Scientist: An aspartate on one of the target's helices meets both tyrosine and arginine side chains of the starting antibody Fv. The target is a WXG100 family type VII secretion target from Nocardia, possibly one domain of it.

Target: MTARRYDLDAMQAFITLLDEKITALDGYNEDVKRSAEAVLAQFTGSAADAYYDSHDNWQKDAATFVDEIRALRERITVAHRNYVEAEQANREMRA

Starting Fv: VH: EVKLVESGGGLGQPGGSLRLSCATSGFTFSDYKMNWARQPPGKALEWLGFIRNKANGETTEYSASVKGRFTISRDNSQGILYLQMNTLRAEDSATYYCARRRRGGMDYWGQGTSVTVSS VL: DVLMTQTPLSLPVSLGDQASISCRFSQSLQSSLGSYFLEWYLQKSGQSPKLLIYKLSKRASGVPDRFSGSGSGTDFTLKISRVEAEDLGVYYCFQNARDPSTFGGGTKLEIK

The predicted pose of the binder on its target:
Amino acid sequence: MTARRYDLDAMQAFITLLDEKITALDGYNEDVKRSAEAVLAQFTGSAADAYYDSHDNWQKDAATFVDEIRALRERITVAHRNYVEAEQANREMRA
Amino acid sequence: EVKLVESGGGLGQPGGSLRLSCATSGFTFSDYKMNWARQPPGKALEWLGFIRNKANGETTEYSASVKGRFTISRDNSQGILYLQMNTLRAEDSATYYCARRRRGGMDYWGQGTSVTVSS
Amino acid sequence: DVLMTQTPLSLPVSLGDQASISCRFSQSLQSSLGSYFLEWYLQKSGQSPKLLIYKLSKRASGVPDRFSGSGSGTDFTLKISRVEAEDLGVYYCFQNARDPSTFGGGTKLEIK
């Protein structure tokens, strides 16, 4: 069974939602990064160094998570394109 | 003031084991991620692995070249970093360095300890 | 694993010259947060490595401003604006952006 029209619309809506969420997560993550760095720049000592290293770990993990969502979004975009092309070919055969 | 001193190097045999130590002073050891690296004679530096600080659970990561054969551990009360080297190979012959990681860089290194694995 | 190529392997210079050392990677090191975990180290003959640059472009404590790090994507450069005798040795780039972390192959900065 080929994808129905509402399935293609739902896929497009999900792609749009992922784009919105990626943008929001990037912004939130950047705000957290900037705030933490501003606070940590005011302090020295081993406890501050430990928090800096924890923040760096968080930064790498946060960036990886967003990159994984981008990869999902790209895979769904390819799938959506393939379904659109198949649906158009089916319409042309019926016409 | 910050000081790192490796020890425990020497001659090893293929298939054998050695344990290297890195004695630290001048900083609160348990707050810092610690690294091991090595350098075969006349060759490039090679990163071996790290152990996270106490606050991050003291978990370890390793390069592919040593994973499964080497184990990094730490004694936070004594301020000592360890490298347990098992299943030694000739290609493990190198100077071994410990390094402290602080704020995005390995800012202090020890002087190194030499390991030679003879055939 | 991220593949990395450090060039040149040997860089002969005269004192006072500008020097450039390159690291190139098989994939981008930029995080989605725009951060780079790229570092540069100098190892002088018979000594342990010394941190020069961290976080792409930040100079470590005591490192002169003639050293600068830059780059983006897959291509990164360490520049020395005027080479001094104390700058001679082997330079290494180091990436901590993708596990496992890796050193470059090294660049020997030496007098012509």

Colleague: Every structure and outcome here is a computed best guess, not a measurement. Numbering runs sequentially along each chain; binder residues carry VH or VL, and the rest are the target's.

Scientist: VH N56 hydrogen-bonds to S54, and VL S31 grazes A63. Do VH N56Y and VL S31H improve recognition?

Colleague: No, predicted recognition worsens. The variant has no reliable placement, so contacts can't explain why.

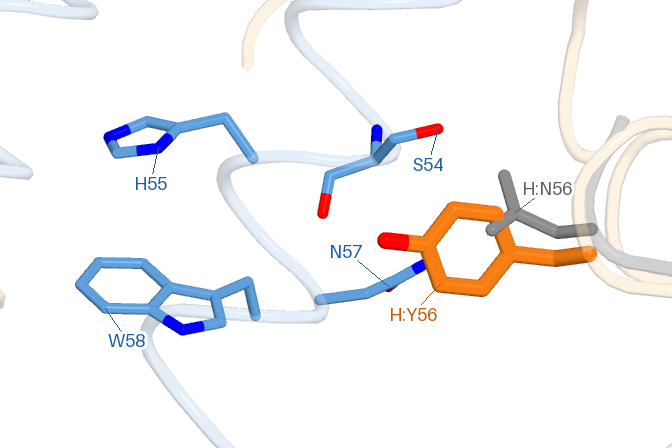
VH N56Y overlaid on the parent pose near target S54 and N57, with the old side chain gray, the new orange and target residues blue. Dashes in these pictures mark polar contacts in a single prediction; the text goes by what most predictions agree on, which may be fewer bonds.

Scientist: VH D31 and VH Y32 hydrogen-bond to S46 and D49, respectively; VL L33 rests against N29 and Q59. Would binding be better or worse after VH D31Y, VH Y32W and VL L33F?

Colleague: Worse, the prediction suggests, with no clear pose. Added bulk may crowd the helices.

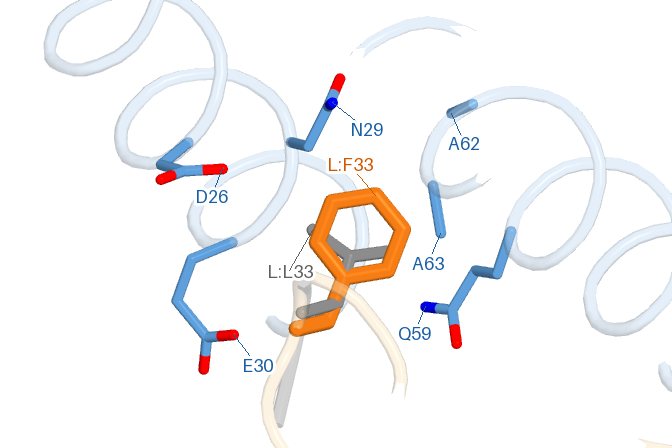
VL L33F near target N29 and Q59.

Scientist: VH Y32 contacts S46 and D49, VH R52 brushes N57, and VL F37 lies against D56 and K60. How's binding affected by VH Y32H, VH R52N and VL F37N?

Colleague: Negatively, as modelled. Placement is uncertain, and no mutation can be singled out.

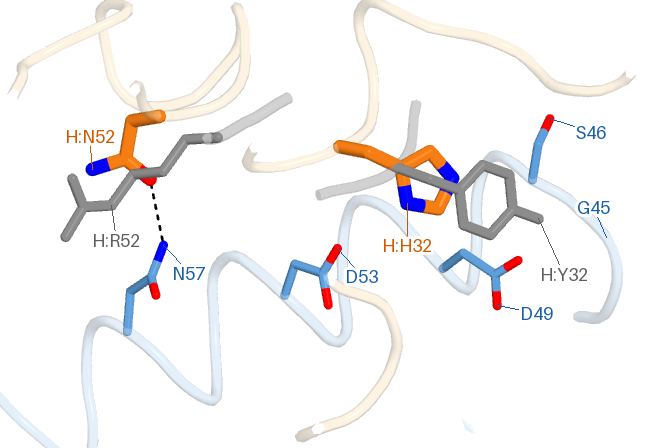
VH Y32H and VH R52N near target D49 and N57.

Scientist: VH Y32 hydrogen-bonds to D49, and VH R102 salt-bridges it. Do VH Y32F and VH R102E raise, lower or preserve binding?

Colleague: They lower predicted binding. No dependable pose emerges, but D49 plausibly misses the hydroxyl and repels glutamate.

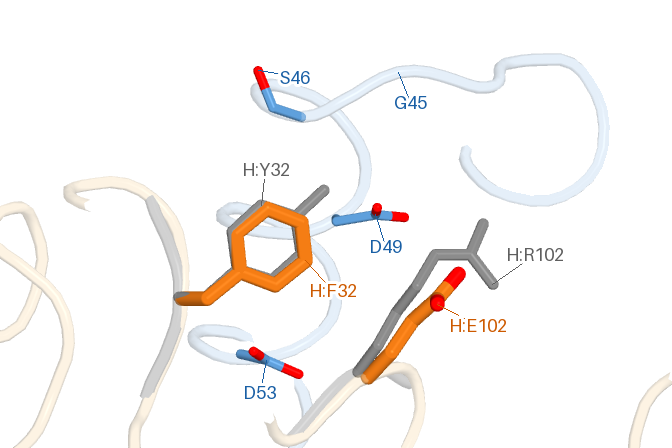
VH Y32F and VH R102E overlaid on the parent pose near target D49.

Scientist: VH D31 contacts S46 and A50, VH R103 salt-bridges D49, and VL S32 skims the surface around A63. Do VH D31S, VH R103N and VL S32A make a better or worse binder?

Colleague: A worse one is predicted, its position unresolved. Losing arginine's charge may contribute.

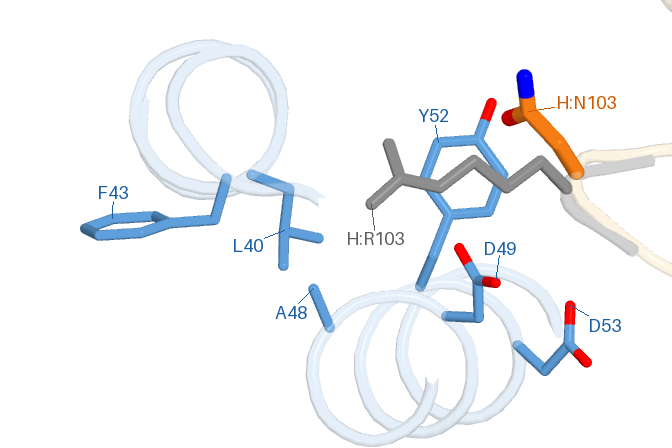
VH R103N overlaid on the parent pose near target D49 and Y52.

Scientist: VH R101 grazes D53, while VH R103 engages D49, Y52 and D53. Is the VH R101N, VH R103G variant better, worse or the same as the parent sequence?

Colleague: Worse, computationally, without a trustworthy pose. This acidic patch probably favors positive charges.

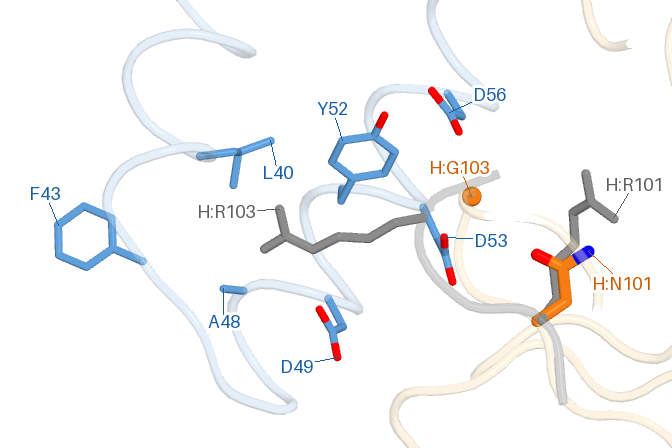
VH R101N and VH R103G overlaid on the parent pose near target D49 and D53.

Scientist: VH D31 and VH Y32 meet S46, and VL K55 salt-bridges D56. Do VH D31Q, VH Y32S and VL K55L improve recognition?

Colleague: No, modelled recognition declines, with no settled structure to explain it.

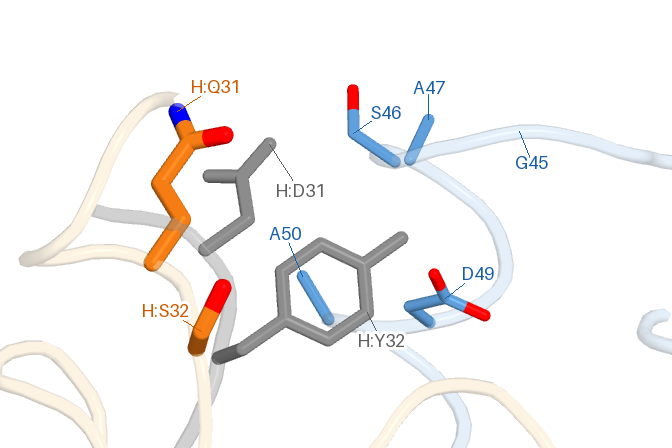
VH D31Q and VH Y32S near target S46 and D49.

Scientist: VH N53 brushes A50, VH N56 bonds to S54, and VH R102 pairs with D49. Better or worse after VH N53G, VH N56A and VH R102S?

Colleague: Worse, by prediction. The pose is unclear, though shorter side chains could forfeit those polar contacts.

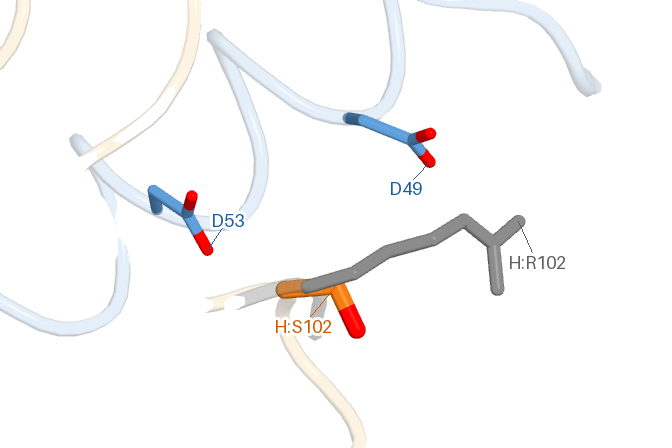
VH R102S overlaid on the parent pose near target D49 and D53.

Scientist: VH D31 hydrogen-bonds to S46 and touches A50. How does VH D31I alone affect binding?

Colleague: Negatively, in the prediction. Its contacts are uncertain, but isoleucine's side chain cannot hydrogen-bond, which may matter.

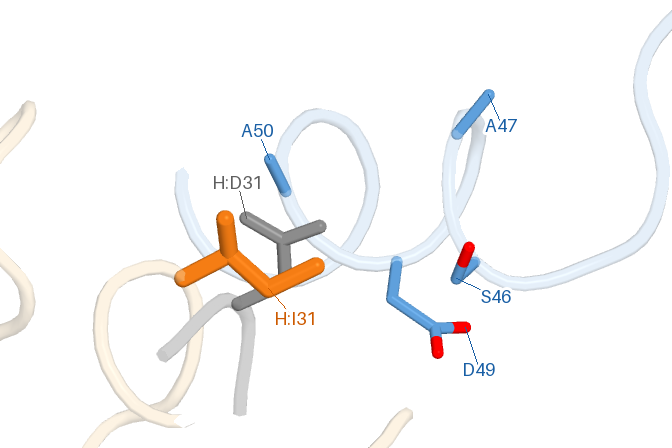
VH D31I near target S46 and A50.

Scientist: VH N56 bonds to S54, VL S32 skims A63, and VL L33 meets N29 and Q59. Do VH N56L, VL S32L and VL L33Y raise, lower or preserve binding?

Colleague: They lower computed binding. Without a credible pose, the cause stays open.

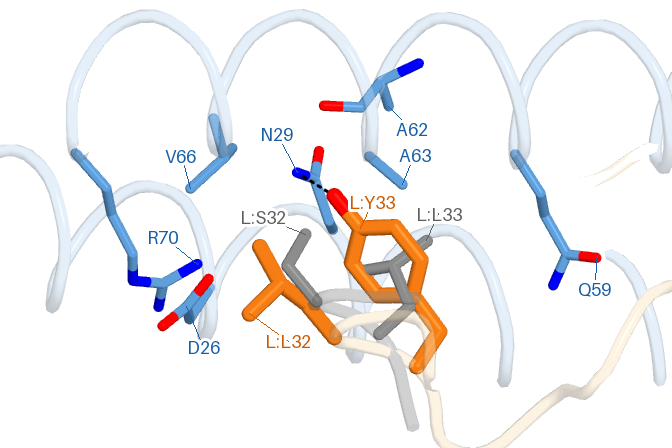
VL S32L and VL L33Y near target N29, Q59 and A63.

Scientist: VH R102 pairs with D49, VL L33 touches N29 and Q59, and VL A97 grazes K60. Do VH R102A, VL L33A and VL A97G make a better or worse binder?

Colleague: A worse one is expected, with no firm placement. The trimming probably sacrifices charge pairing and packing.

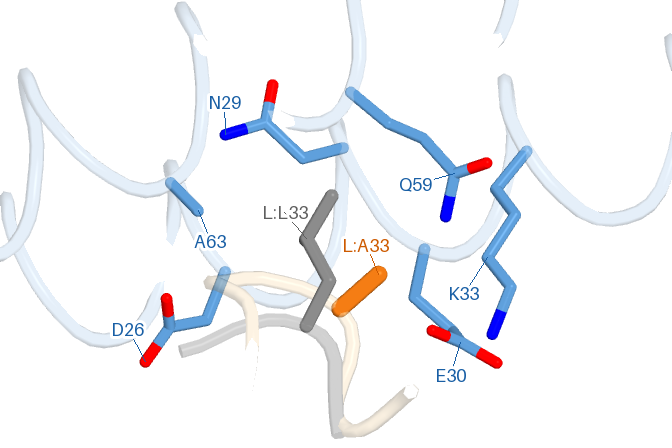
VL L33A overlaid on the parent pose near target N29 and Q59.

Scientist: VH A55 has no consistent target contact. Is VH A55L better, worse or the same?

Colleague: Better, as predicted binding goes, and it joins the parent sequence. Leucine reaches A50 and Y51, probably burying nonpolar surface that alanine leaves exposed.

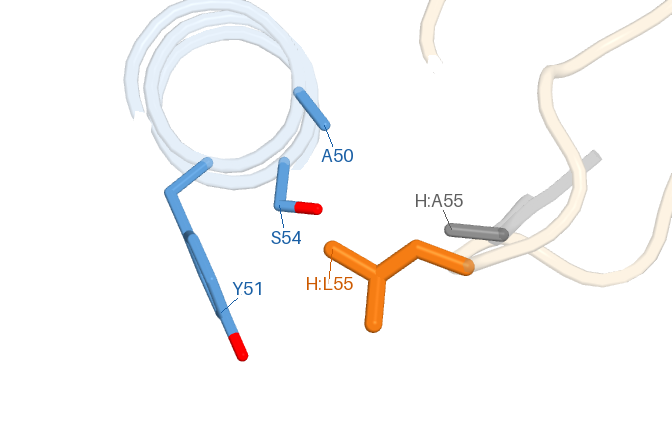
VH A55L near target A50 and Y51.

Scientist: VH R52 brushes N57, and VL Y36 has no stable contact. Do VH R52K and VL Y36D improve recognition?

Colleague: Yes, predicted recognition improves greatly, and both carry forward. VH K52 still only brushes N57. VL D36 salt-bridges K33 and hydrogen-bonds to Q59, which loses its bond to VL S35. Elsewhere, VH N56 gains a bond to N57, and VH R103 to F43's backbone. The new charge pair plausibly outweighs repulsion from nearby E37, though this trial isolates neither mutation.

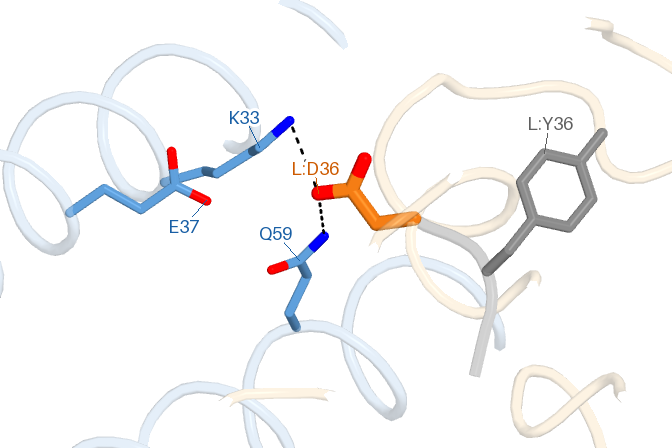
VL Y36D near target K33, E37 and Q59.

Scientist: VH D31 still bonds to S46 and touches A50. Would binding be better or worse after VH D31F?

Colleague: Worse, as modelled. The ring lies against S46, A47 and A50, but the hydrogen bond disappears, as does VL K55's salt bridge to D56. Added packing apparently doesn't compensate.

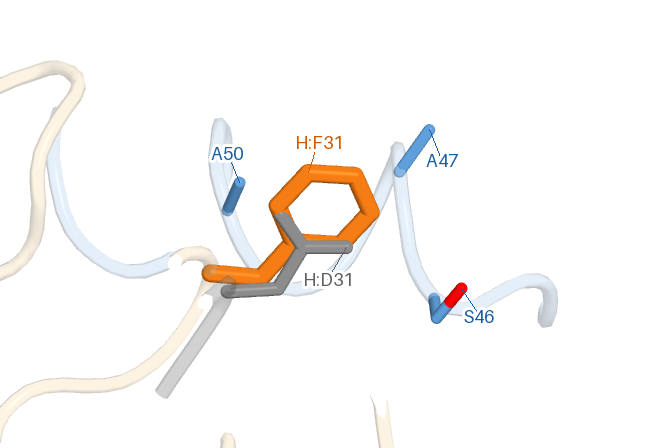
VH D31F near target S46, A47 and A50.

Scientist: VH N56 hydrogen-bonds to S54 and N57. How's binding affected by VH N56K?

Colleague: The predicted effect is negative. Lysine keeps S54 but loses N57, and VH L55 leaves A50 and Y51. Although VH K33 gains a salt bridge to D53, compact asparagine seems to fit better.

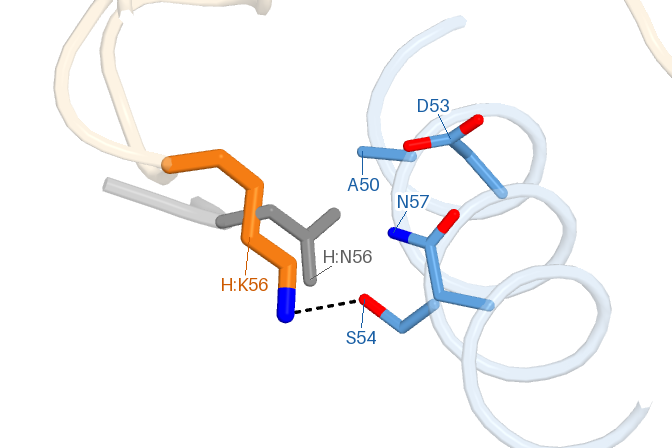
VH N56K near target S54 and N57.

Scientist: VH R103 salt-bridges D49, leans on Y52 and bonds to F43's backbone. Does VH R103G raise, lower or preserve binding?

Colleague: It lowers predicted binding sharply. Glycine merely skims Y52, D53 and D56, presumably leaving this spot unanchored.

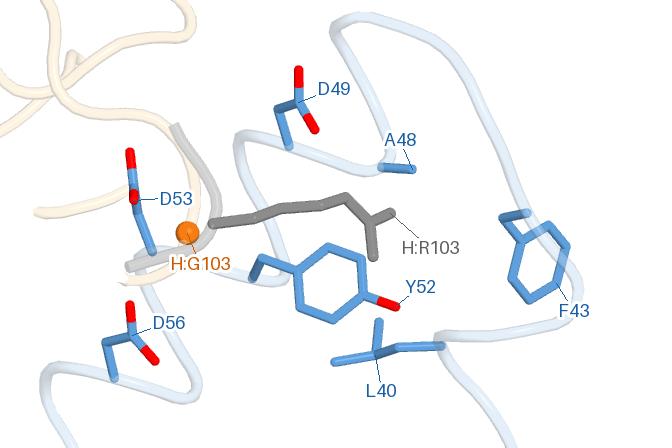
VH R103G near target F43, D49 and Y52.

Scientist: VL G34 grazes A63, VL F37 covers D56, Q59 and K60, and VL N96 hydrogen-bonds to K60. Do VL G34L, VL F37L and VL N96R make a better or worse binder?

Colleague: A better one is predicted, and all enter the parent sequence. VL L34 nestles against A63, VL L37 retains K60, and VL L33 gains W58 and A63. VL R96 keeps its backbone bond to K60 and replaces VL K55 as D56's salt-bridge partner. Packing and charge may both help, but their shares can't be separated.

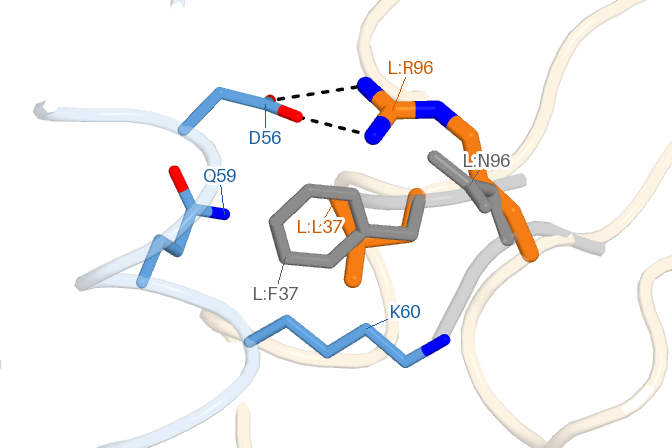
VL F37L and VL N96R near target D56, Q59 and K60.

Scientist: VH R103 now bonds to the backbones of L40 and F43, besides contacting D49 and Y52. Is VH R103L better, worse or the same as the parent sequence?

Colleague: Far worse, by prediction. Leucine keeps Y52 but loses the salt bridge and hydrogen bonds, and VH K33's new bridges to D53 and D56 don't rescue it. Together with the glycine trial, this suggests arginine's charged tip is what matters.

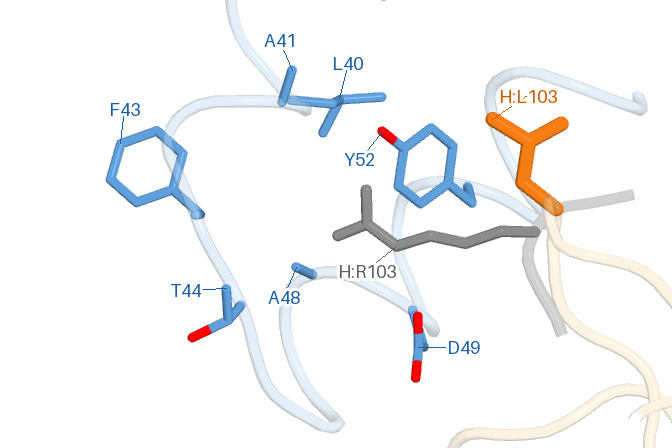
VH R103L near target L40, F43, D49 and Y52.

Scientist: Which design is best overall?

Colleague: The one combining VH R52K, VH A55L, VL G34L, VL Y36D, VL F37L and VL N96R. It is predicted to bind far better than the start, with moderate confidence in its interface.

Final Fv: VH: EVKLVESGGGLGQPGGSLRLSCATSGFTFSDYKMNWARQPPGKALEWLGFIKNKLNGETTEYSASVKGRFTISRDNSQGILYLQMNTLRAEDSATYYCARRRRGGMDYWGQGTSVTVSS VL: DVLMTQTPLSLPVSLGDQASISCRFSQSLQSSLLSDLLEWYLQKSGQSPKLLIYKLSKRASGVPDRFSGSGSGTDFTLKISRVEAEDLGVYYCFQRARDPSTFGGGTKLEIK

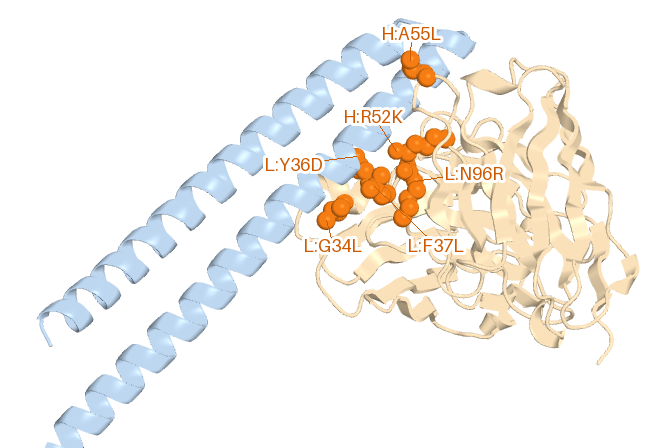
The final complex, with the target pale blue, the binder pale orange and side chains that differ from the start as orange spheres.

Scientist: So what does this target want from a binder?

Colleague: The predictions favor arginine at VH 103, pairing with D49 while hydrogen-bonding to nearby backbone. VH Y32 and VH R102 also engage D49, though their evidence comes from combined mutations. Short polar side chains suit the target's serines: VH D31 for S46, and VH N56 for S54. Leucine at VH 55 suits A50 and Y51.

Grouped mutations also support VL D36 opposite K33, VL R96 opposite D56, and VL leucines against K60 and A63. The predictions disfavor stripping positive charge near D49, putting hydrophobic residues at VH 31, or lengthening VH N56 to lysine.